Biochemist: A tyrosine sits on a loop of our target, a Bacillus phage head-tail adapter protein, just beyond a strand rich in charged residues. The binder is a nanobody.

The target sequence is: MRYDEKVEYLAIEYVTNEMNDKIPIEKPIGVFDSLLTPFSLQETQVYGASYTKTNVKVLCRDPQSFNARILKVENQKYEILEKRDYKKVFLFICKKVVGKNVNSN

The starting binder is: QVQLVESGGGLVQPGGSLRLSCAASGFTSGDYNVNWYRQVPGQGLEWVTSIFVYYTAHYADSVKGRFTVSRDNPKSTVSLQMNSLKPEDTGVYYCMAFEDDPFSDYHWGQGTQVTVSS

Predicted complex (target, then binder):
């Protein structure tokens, strides 16, 4: 199996601003070779076709990836919905982020 | 043949508690991980919590602090303690077991209904 996709993995950290608010920021973990893999027939039957069409499944062998809350693939941001630790490989099911996370650019 | 059976669902008032169980049979090893999911009719499947072989647990933000997952490997059972239940916790709860091979089949239970309502 070929892990040819370059995926950026990001954690969420909270910083305190001048008004004592906790503000979430994205902190890069790294860019790791990853595999985008289709949902199985079993998964489509359980989750439904709409779910498996709109979400992505990503595999990564680098254990640092498991600290992520956010993935970026070709300028598209994804929120991680669930993670699975298969010991030698880590799986992420991710939802496309659409216009809700405001940043300065 | 691997089988998972959920139990412990029911009707409970807001603020109440339930304890769900996931009984596994047919595994030849205690090296399996368990996820809990829930589904509200007309909505997608929502991941709730995971528990790994070494009792490391992870929780969705919506249940953190209210739900506790635990496992009893000698009895091949995973339990989900649900406290401070809210109407939005209503749904069918499924356990799913997976081993350390992402290309192996997942093993799903048939689900247990949880209803939080006055």
């Amino acid at each position: 199996m070929r892990y040819d996709e370059k995926v950026e993995y990001l954690a969420i950290e909270y910083v305190t601003n001048e008004m004592n608010d906790k503000i979430p920021i994205e902190k890069p973990i790294g860019v790791f070779d990853s595999l985008l893999t289709p949902f199985s027939l079993q998964e489509t039957q359980v989750y439904g076709a709409s779910y498996t069409k709109t979400n992505v499944k990503v595999l990564c062998r680098d254990p640092q990836s498991f600290n992520a809350r956010i993935l970026k693939v070709e300028n598209q941001k994804y929120e991680i919905l669930e993670k699975r630790d298969y010991k030698k490989v880590f799986l992420f099911i991710c939802k496309k982020v659409v216009g809700k996370n405001v940043n300065s650019n | 043949q691997v089988q998972l059976v959920e139990s412990g669902g029911g009707l409970v008032q807001p603020g109440g508690s339930l304890r769900l169980s996931c009984a596994a049979s047919g595994f030849t090893s205690g090296d399996y991980n368990v996820n809990w999911y829930r589904q509200v009719p007309g909505q997608g499947l929502e991941w709730v919590t995971s528990i790994f072989v070494y009792y490391t647990a992870h929780y969705a933000d919506s249940v953190k602090g209210r739900f506790t997952v635990s496992r009893d490997n000698p009895k091949s059972t995973v339990s989900l303690q649900m406290n401070s239940l809210k109407p939005e916790d209503t749904g069918v709860y499924y356990c799913m077991a997976f081993e350390d091979d992402p290309f192996s089949d997942y093993h799903w239970g048939q689900g247990t209904q949880v209803t939080v309502s006055s």

Structural biologist: That is target Y86, and the binder's CDR3 gathers around it. Numbering runs sequentially along each chain, not by an antibody scheme. Every structure and binding outcome here comes from a structure prediction model, not from measurement.

Biochemist: What does H to M at position 58 do? That CDR2 histidine only grazes target F66.

Structural biologist: It is predicted to strengthen binding, and this design becomes the parent sequence. M58 rests against target F66 and K83, perhaps because a flexible, nonpolar chain fits well between a ring and a lysine's hydrocarbon stem.

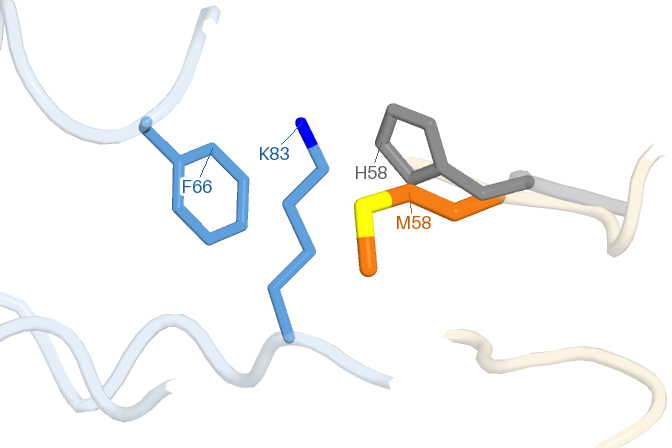
H to M at position 58, with the old side chain gray, the new one orange, and target F66 and K83 blue. Each close-up shows one of several predicted models, with close polar atoms joined by dashes; the text goes by what most predictions agree on, which may be fewer bonds.

Biochemist: Suppose that contact changes again, M to A at position 58, along with E to P at position 99, which brushes target Y86.

Structural biologist: By the model, this is far less likely to bind, so M58 stays. No reliable pose emerges. Alanine may lose packing, or proline may distort CDR3.

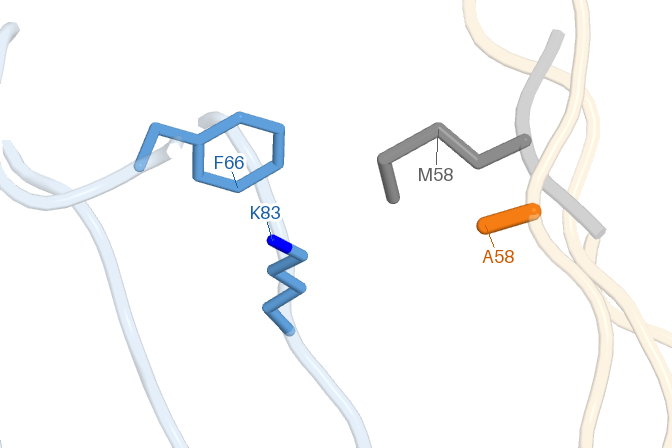
M to A at position 58, beside target F66 and K83.

Biochemist: How about E to F at position 99 and D to Y at position 101? Both acids lightly touch target Y86.

Structural biologist: The pair is predicted to weaken binding greatly and leaves the placement uncertain. Such faint contacts don't explain that, though two new rings might reshape the loop.

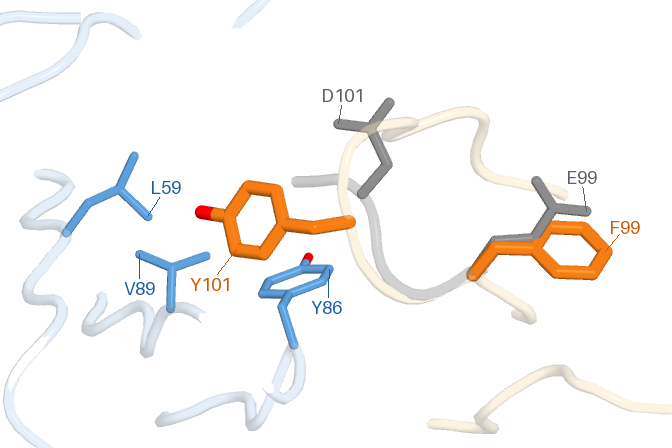
E to F at position 99 and D to Y at position 101, overlaid on the parent pose near target L59, Y86 and V89.

Biochemist: Binder F98 lies against target R84 and Y86, and binder P102 against target L59, Y86 and V89. What of F to L at position 98 with P to L at position 102?

Structural biologist: Binding is far less likely, by the model, which finds no convincing complex. Leucine keeps both sites nonpolar, so shape probably matters at one or both.

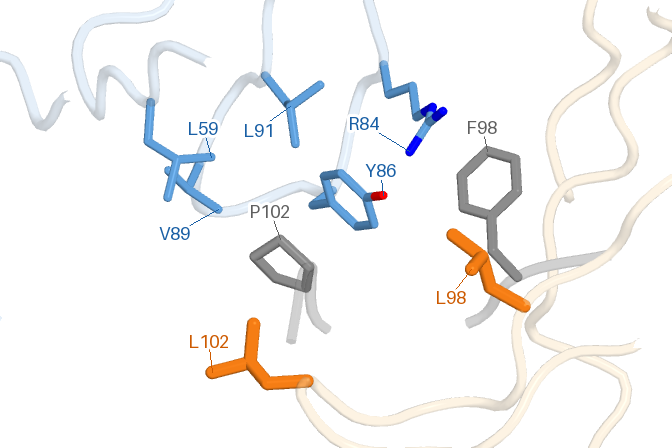
F to L at position 98 and P to L at position 102, overlaid on the parent pose near target L59, R84, Y86 and V89.

Biochemist: And P to G at position 102 alone?

Structural biologist: That is predicted to weaken binding sharply, with no dependable pose. Glycine removes the ring that meets the target's nonpolar patch and probably loosens CDR3.

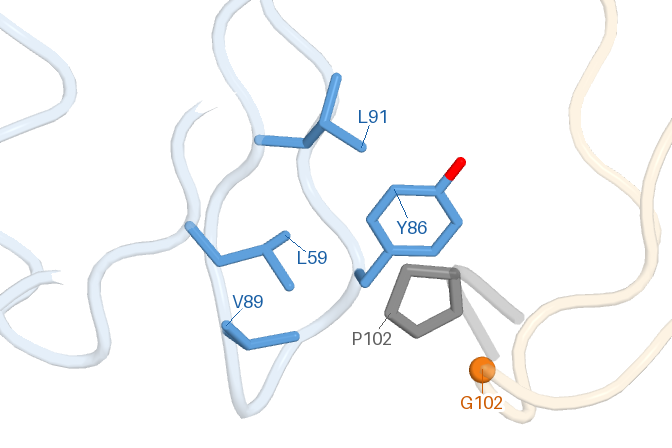
P to G at position 102, overlaid on the parent pose near target L59, Y86 and V89.

Biochemist: What does that patch make of P to V at position 102?

Structural biologist: The model rates it much less likely to bind and cannot place it confidently. Valine is nonpolar and similar in size, which suggests that proline's backbone constraint matters.

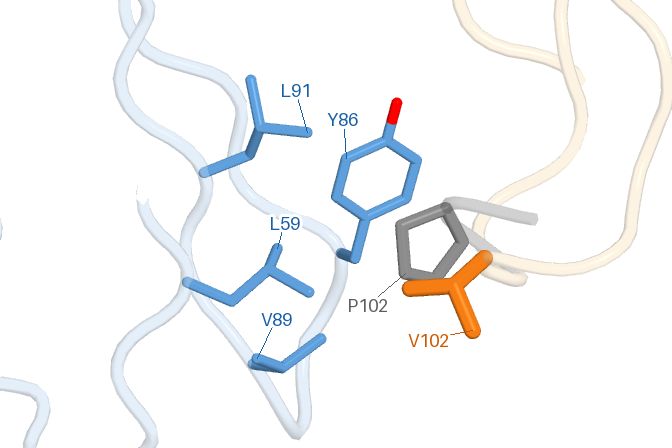
P to V at position 102, overlaid on the parent pose near target L59, Y86 and V89.

Biochemist: At the same site, P to D at position 102?

Structural biologist: It is predicted to weaken binding severely, again without a settled pose. Besides losing the ring, it would presumably bring a charge among nonpolar groups.

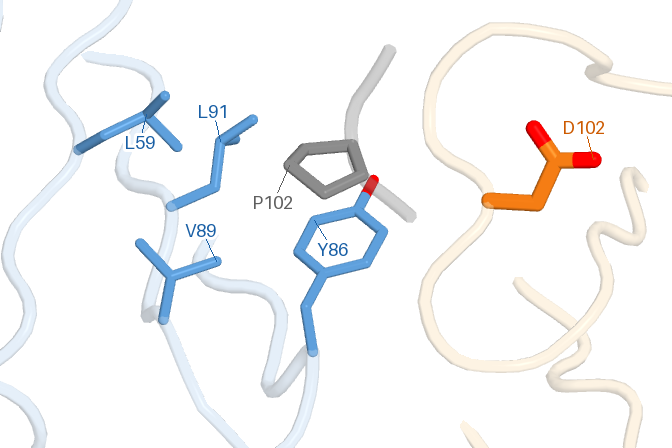
P to D at position 102, overlaid on the parent pose near target L59, Y86 and V89.

Biochemist: Consider F to Y at position 98 and Y to F at position 106. Binder F98 contacts target R84 and Y86. Binder Y106 hydrogen-bonds to target E43, R84 and Y86, leans on the first two, and makes a backbone hydrogen bond to target Q42.

Structural biologist: Together they are predicted to strengthen binding greatly, and both enter the parent sequence. Y98 keeps the ring's contacts and adds packing on target D85 and a hydrogen bond to its backbone. F106 loses the hydrogen bonds but still lies against target E43 and R84.

Elsewhere, binder N33 also bonds to the target's D85 backbone, while binder Y37 and F52 gain packing on target Y47 and F66, respectively. Y37 loses its bond to target R84, and binder D100 its salt bridge to target K87. Anchoring the target's backbone may outweigh those losses, but this design cannot apportion the credit.

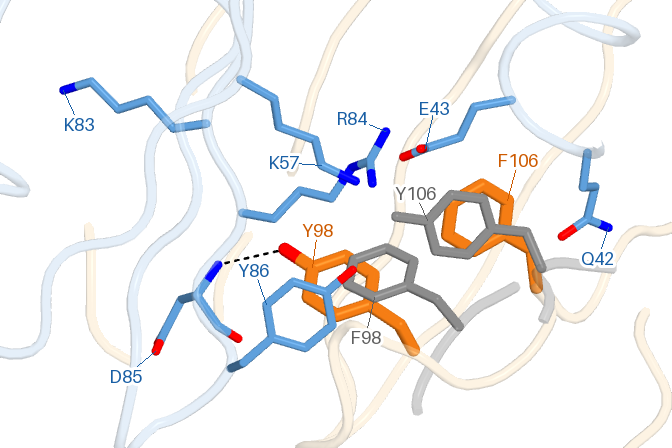
F to Y at position 98 and Y to F at position 106, with target Q42, E43, R84, D85 and Y86.

Biochemist: What about D to L at position 31 and Y to F at position 54? Binder D31 meets target K87 through packing and a backbone hydrogen bond, and binder Y54 skims target D85.

Structural biologist: That design is far less likely to bind, by the model, and has no trustworthy pose. Losing an acid beside the lysine could be responsible, though so could the missing hydroxyl.

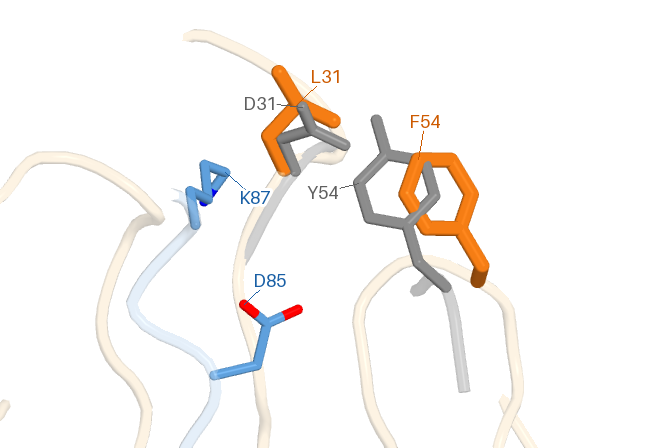
D to L at position 31 and Y to F at position 54, overlaid on the parent pose near target D85 and K87.

Biochemist: Take N to R at position 35, which hydrogen-bonds to target E82, with Y to K at position 55, which contacts target F66, D85 and F90.

Structural biologist: These changes are predicted to weaken binding greatly, leaving the complex unresolved. Arginine may be too long despite complementing the glutamate's charge, and lysine may poorly replace a ring among aromatics.

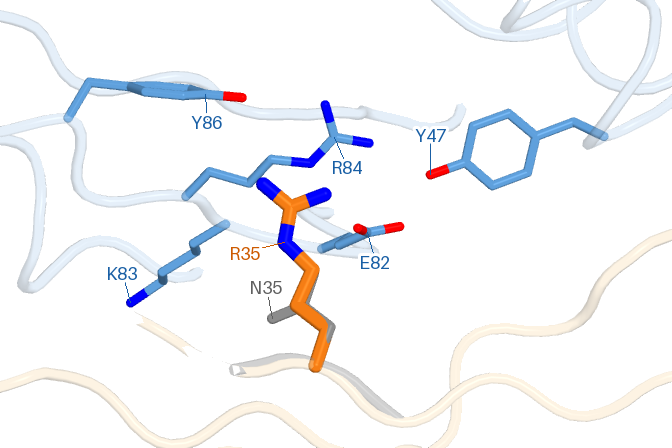
N to R at position 35, overlaid on the parent pose near target Y47, E82 and R84.

Biochemist: And G to S at position 30, which has no steady target contact, with Y to F at position 98, where the tyrosine bonds to target D85?

Structural biologist: By the model, binding becomes much less likely. F98 still meets target R84 and Y86 but loses D85, and the return of binder D100's salt bridge to target K87 doesn't compensate. That points to the hydroxyl of Y98, although serine could also disturb CDR1.

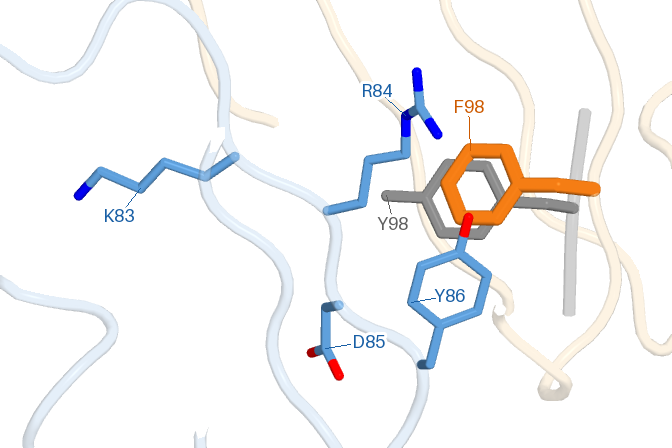
Y to F at position 98, with target K83, R84, D85 and Y86.

Biochemist: Binder M58 now rests on target K83, and binder D105 hardly reaches target Q42. What follows from M to D at position 58 and D to Y at position 105?

Structural biologist: Predicted binding is about unchanged, so the parent sequence stays. Y105 packs against target Q42, D58 only grazes target K83, and binder N35 loses its bond to target E82. Gains and losses may cancel.

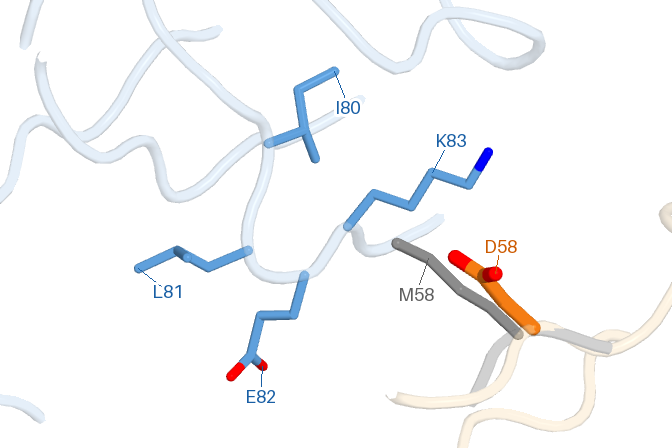
M to D at position 58, with target I80, L81, E82 and K83.

Biochemist: How about P to R at position 102, now against target Y86 and V89, with D to R at position 105, near target Q42?

Structural biologist: They are predicted to weaken binding drastically, and no clear pose results. Losing proline could suffice, and the added positive charge may suit the target's nearby basic residues poorly.

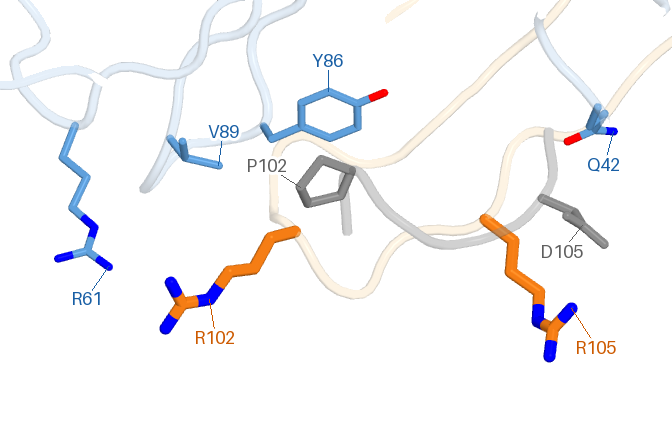
P to R at position 102 and D to R at position 105, overlaid on the parent pose near target Q42, R61, Y86 and V89.

Biochemist: Then D to P at position 31, the partner of target K87, with E to D at position 99, which brushes target D85, Y86 and K87?

Structural biologist: The model finds this far less likely to bind, with no secure placement. Proline restricts the backbone and lacks an amide hydrogen, so it may disrupt the bond to target K87. The shorter acid might also unsettle CDR3.

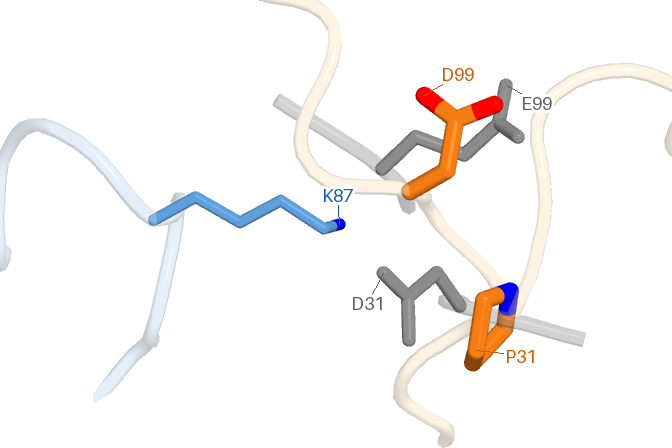
D to P at position 31 and E to D at position 99, overlaid on the parent pose near target K87.

Biochemist: What of D to N at position 31, beside that lysine, and Y to R at position 98, whose ring spans target R84 through Y86?

Structural biologist: The combination is predicted to weaken binding greatly, and its contacts cannot be trusted. Arginine might be repelled by target R84, while asparagine removes a charge that complements target K87.

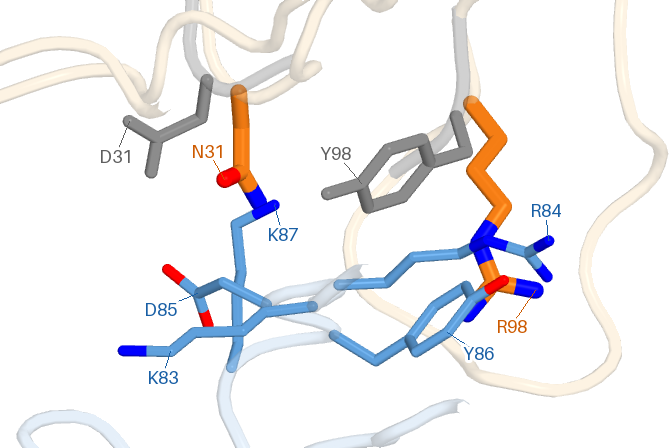
D to N at position 31 and Y to R at position 98, overlaid on the parent pose near target R84, D85, Y86 and K87.

Biochemist: And P to Y at position 102, against target Y86 and V89?

Structural biologist: It is much less likely to bind, by the model, and finds no firm pose. A larger packing surface apparently cannot replace proline's compact bend.

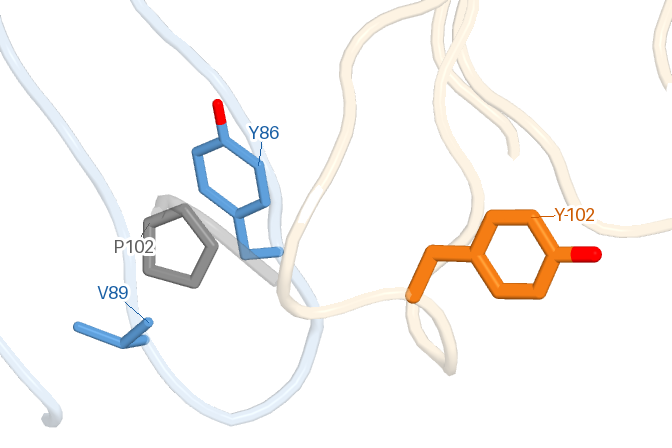
P to Y at position 102, overlaid on the parent pose near target Y86 and V89.

Biochemist: What about D to V at position 31 and D to L at position 100? Both aspartates touch target K87.

Structural biologist: Those are predicted to weaken binding sharply, with the arrangement left in doubt. The lysine probably prefers acidic neighbours even without a salt bridge, though neither change is isolated.

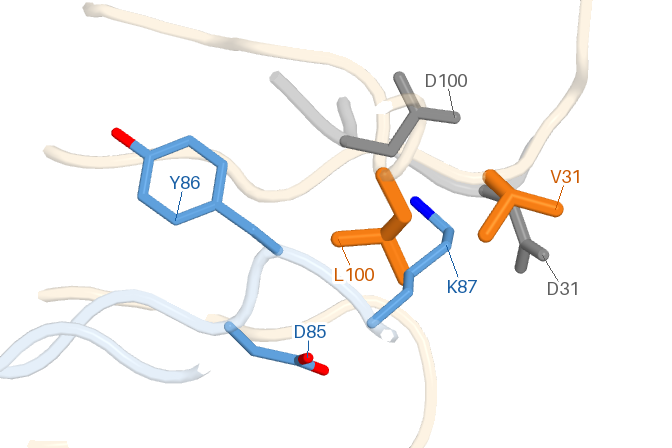
D to V at position 31 and D to L at position 100, overlaid on the parent pose near target D85, Y86 and K87.

Biochemist: Binder S50 just reaches target K83. How does S to W at position 50 fare?

Structural biologist: By the model, it is far less likely to bind. W50 presses on target E82 and K83, but binder Y37 loses its packing on target Y47, and binder F106 its packing on target R84. The bulky ring may wedge the surfaces apart.

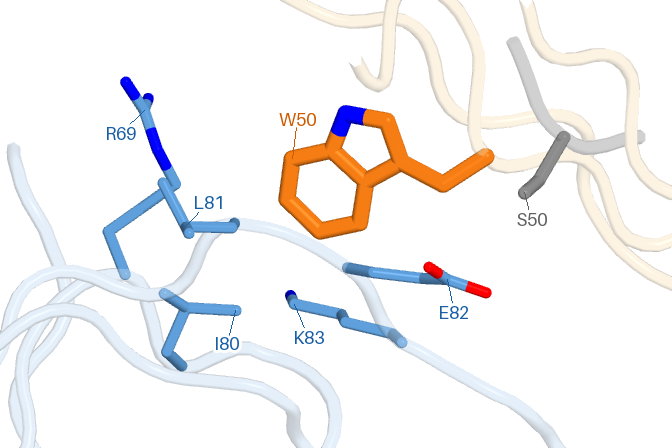
S to W at position 50, with target R69, L81, E82 and K83.

Biochemist: And Y to K at position 98, replacing the ring along target R84, D85 and Y86?

Structural biologist: That alone is predicted to weaken binding greatly, with no credible pose. Lysine lacks both ring and hydroxyl, and would probably put a positive charge beside target R84.

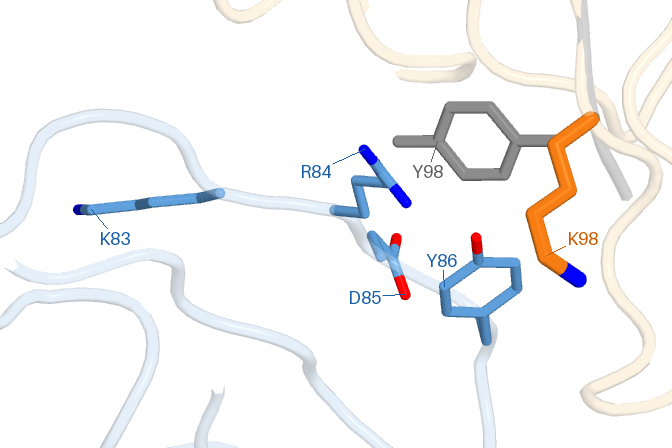
Y to K at position 98, overlaid on the parent pose near target R84, D85 and Y86.

Biochemist: Which design is best overall?

Structural biologist: The one with H to M at position 58, F to Y at position 98 and Y to F at position 106. By the model, it is far more likely to bind than the start, and its interface is confidently predicted.

Its sequence is: QVQLVESGGGLVQPGGSLRLSCAASGFTSGDYNVNWYRQVPGQGLEWVTSIFVYYTAMYADSVKGRFTVSRDNPKSTVSLQMNSLKPEDTGVYYCMAYEDDPFSDFHWGQGTQVTVSS

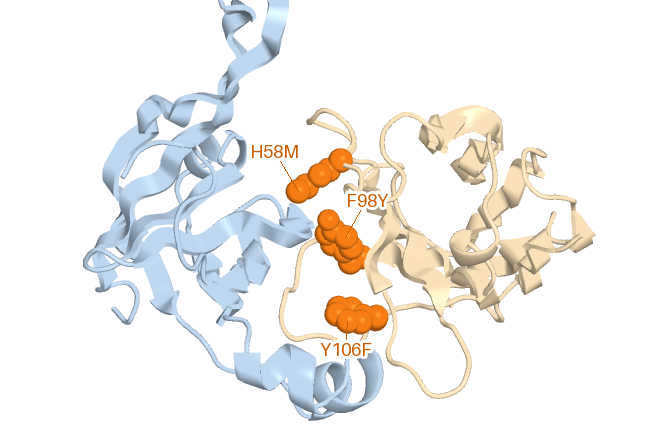
The whole final complex, target pale blue and binder pale orange, with side chains that differ from the start as orange spheres.

Biochemist: So what does this target want from a binder?

Structural biologist: The predictions favor a close fit along target E82 through K87. Binder position 98 is best as tyrosine, packing on target R84 and Y86 and joining binder N33 in bonding to the target's D85 backbone. Position 102 calls for proline against target Y86 and V89.

On less direct evidence, they favor phenylalanine at binder position 106, aspartates at 31 and 100 around target K87, asparagine at 35 for target E82, and an aromatic ring at 55 against target F66 and F90. Methionine is preferred to histidine at 58 but seems replaceable. They argue against replacing binder P102, putting a positive charge at 98, or adding bulk at 50, where new contacts come at the expense of others.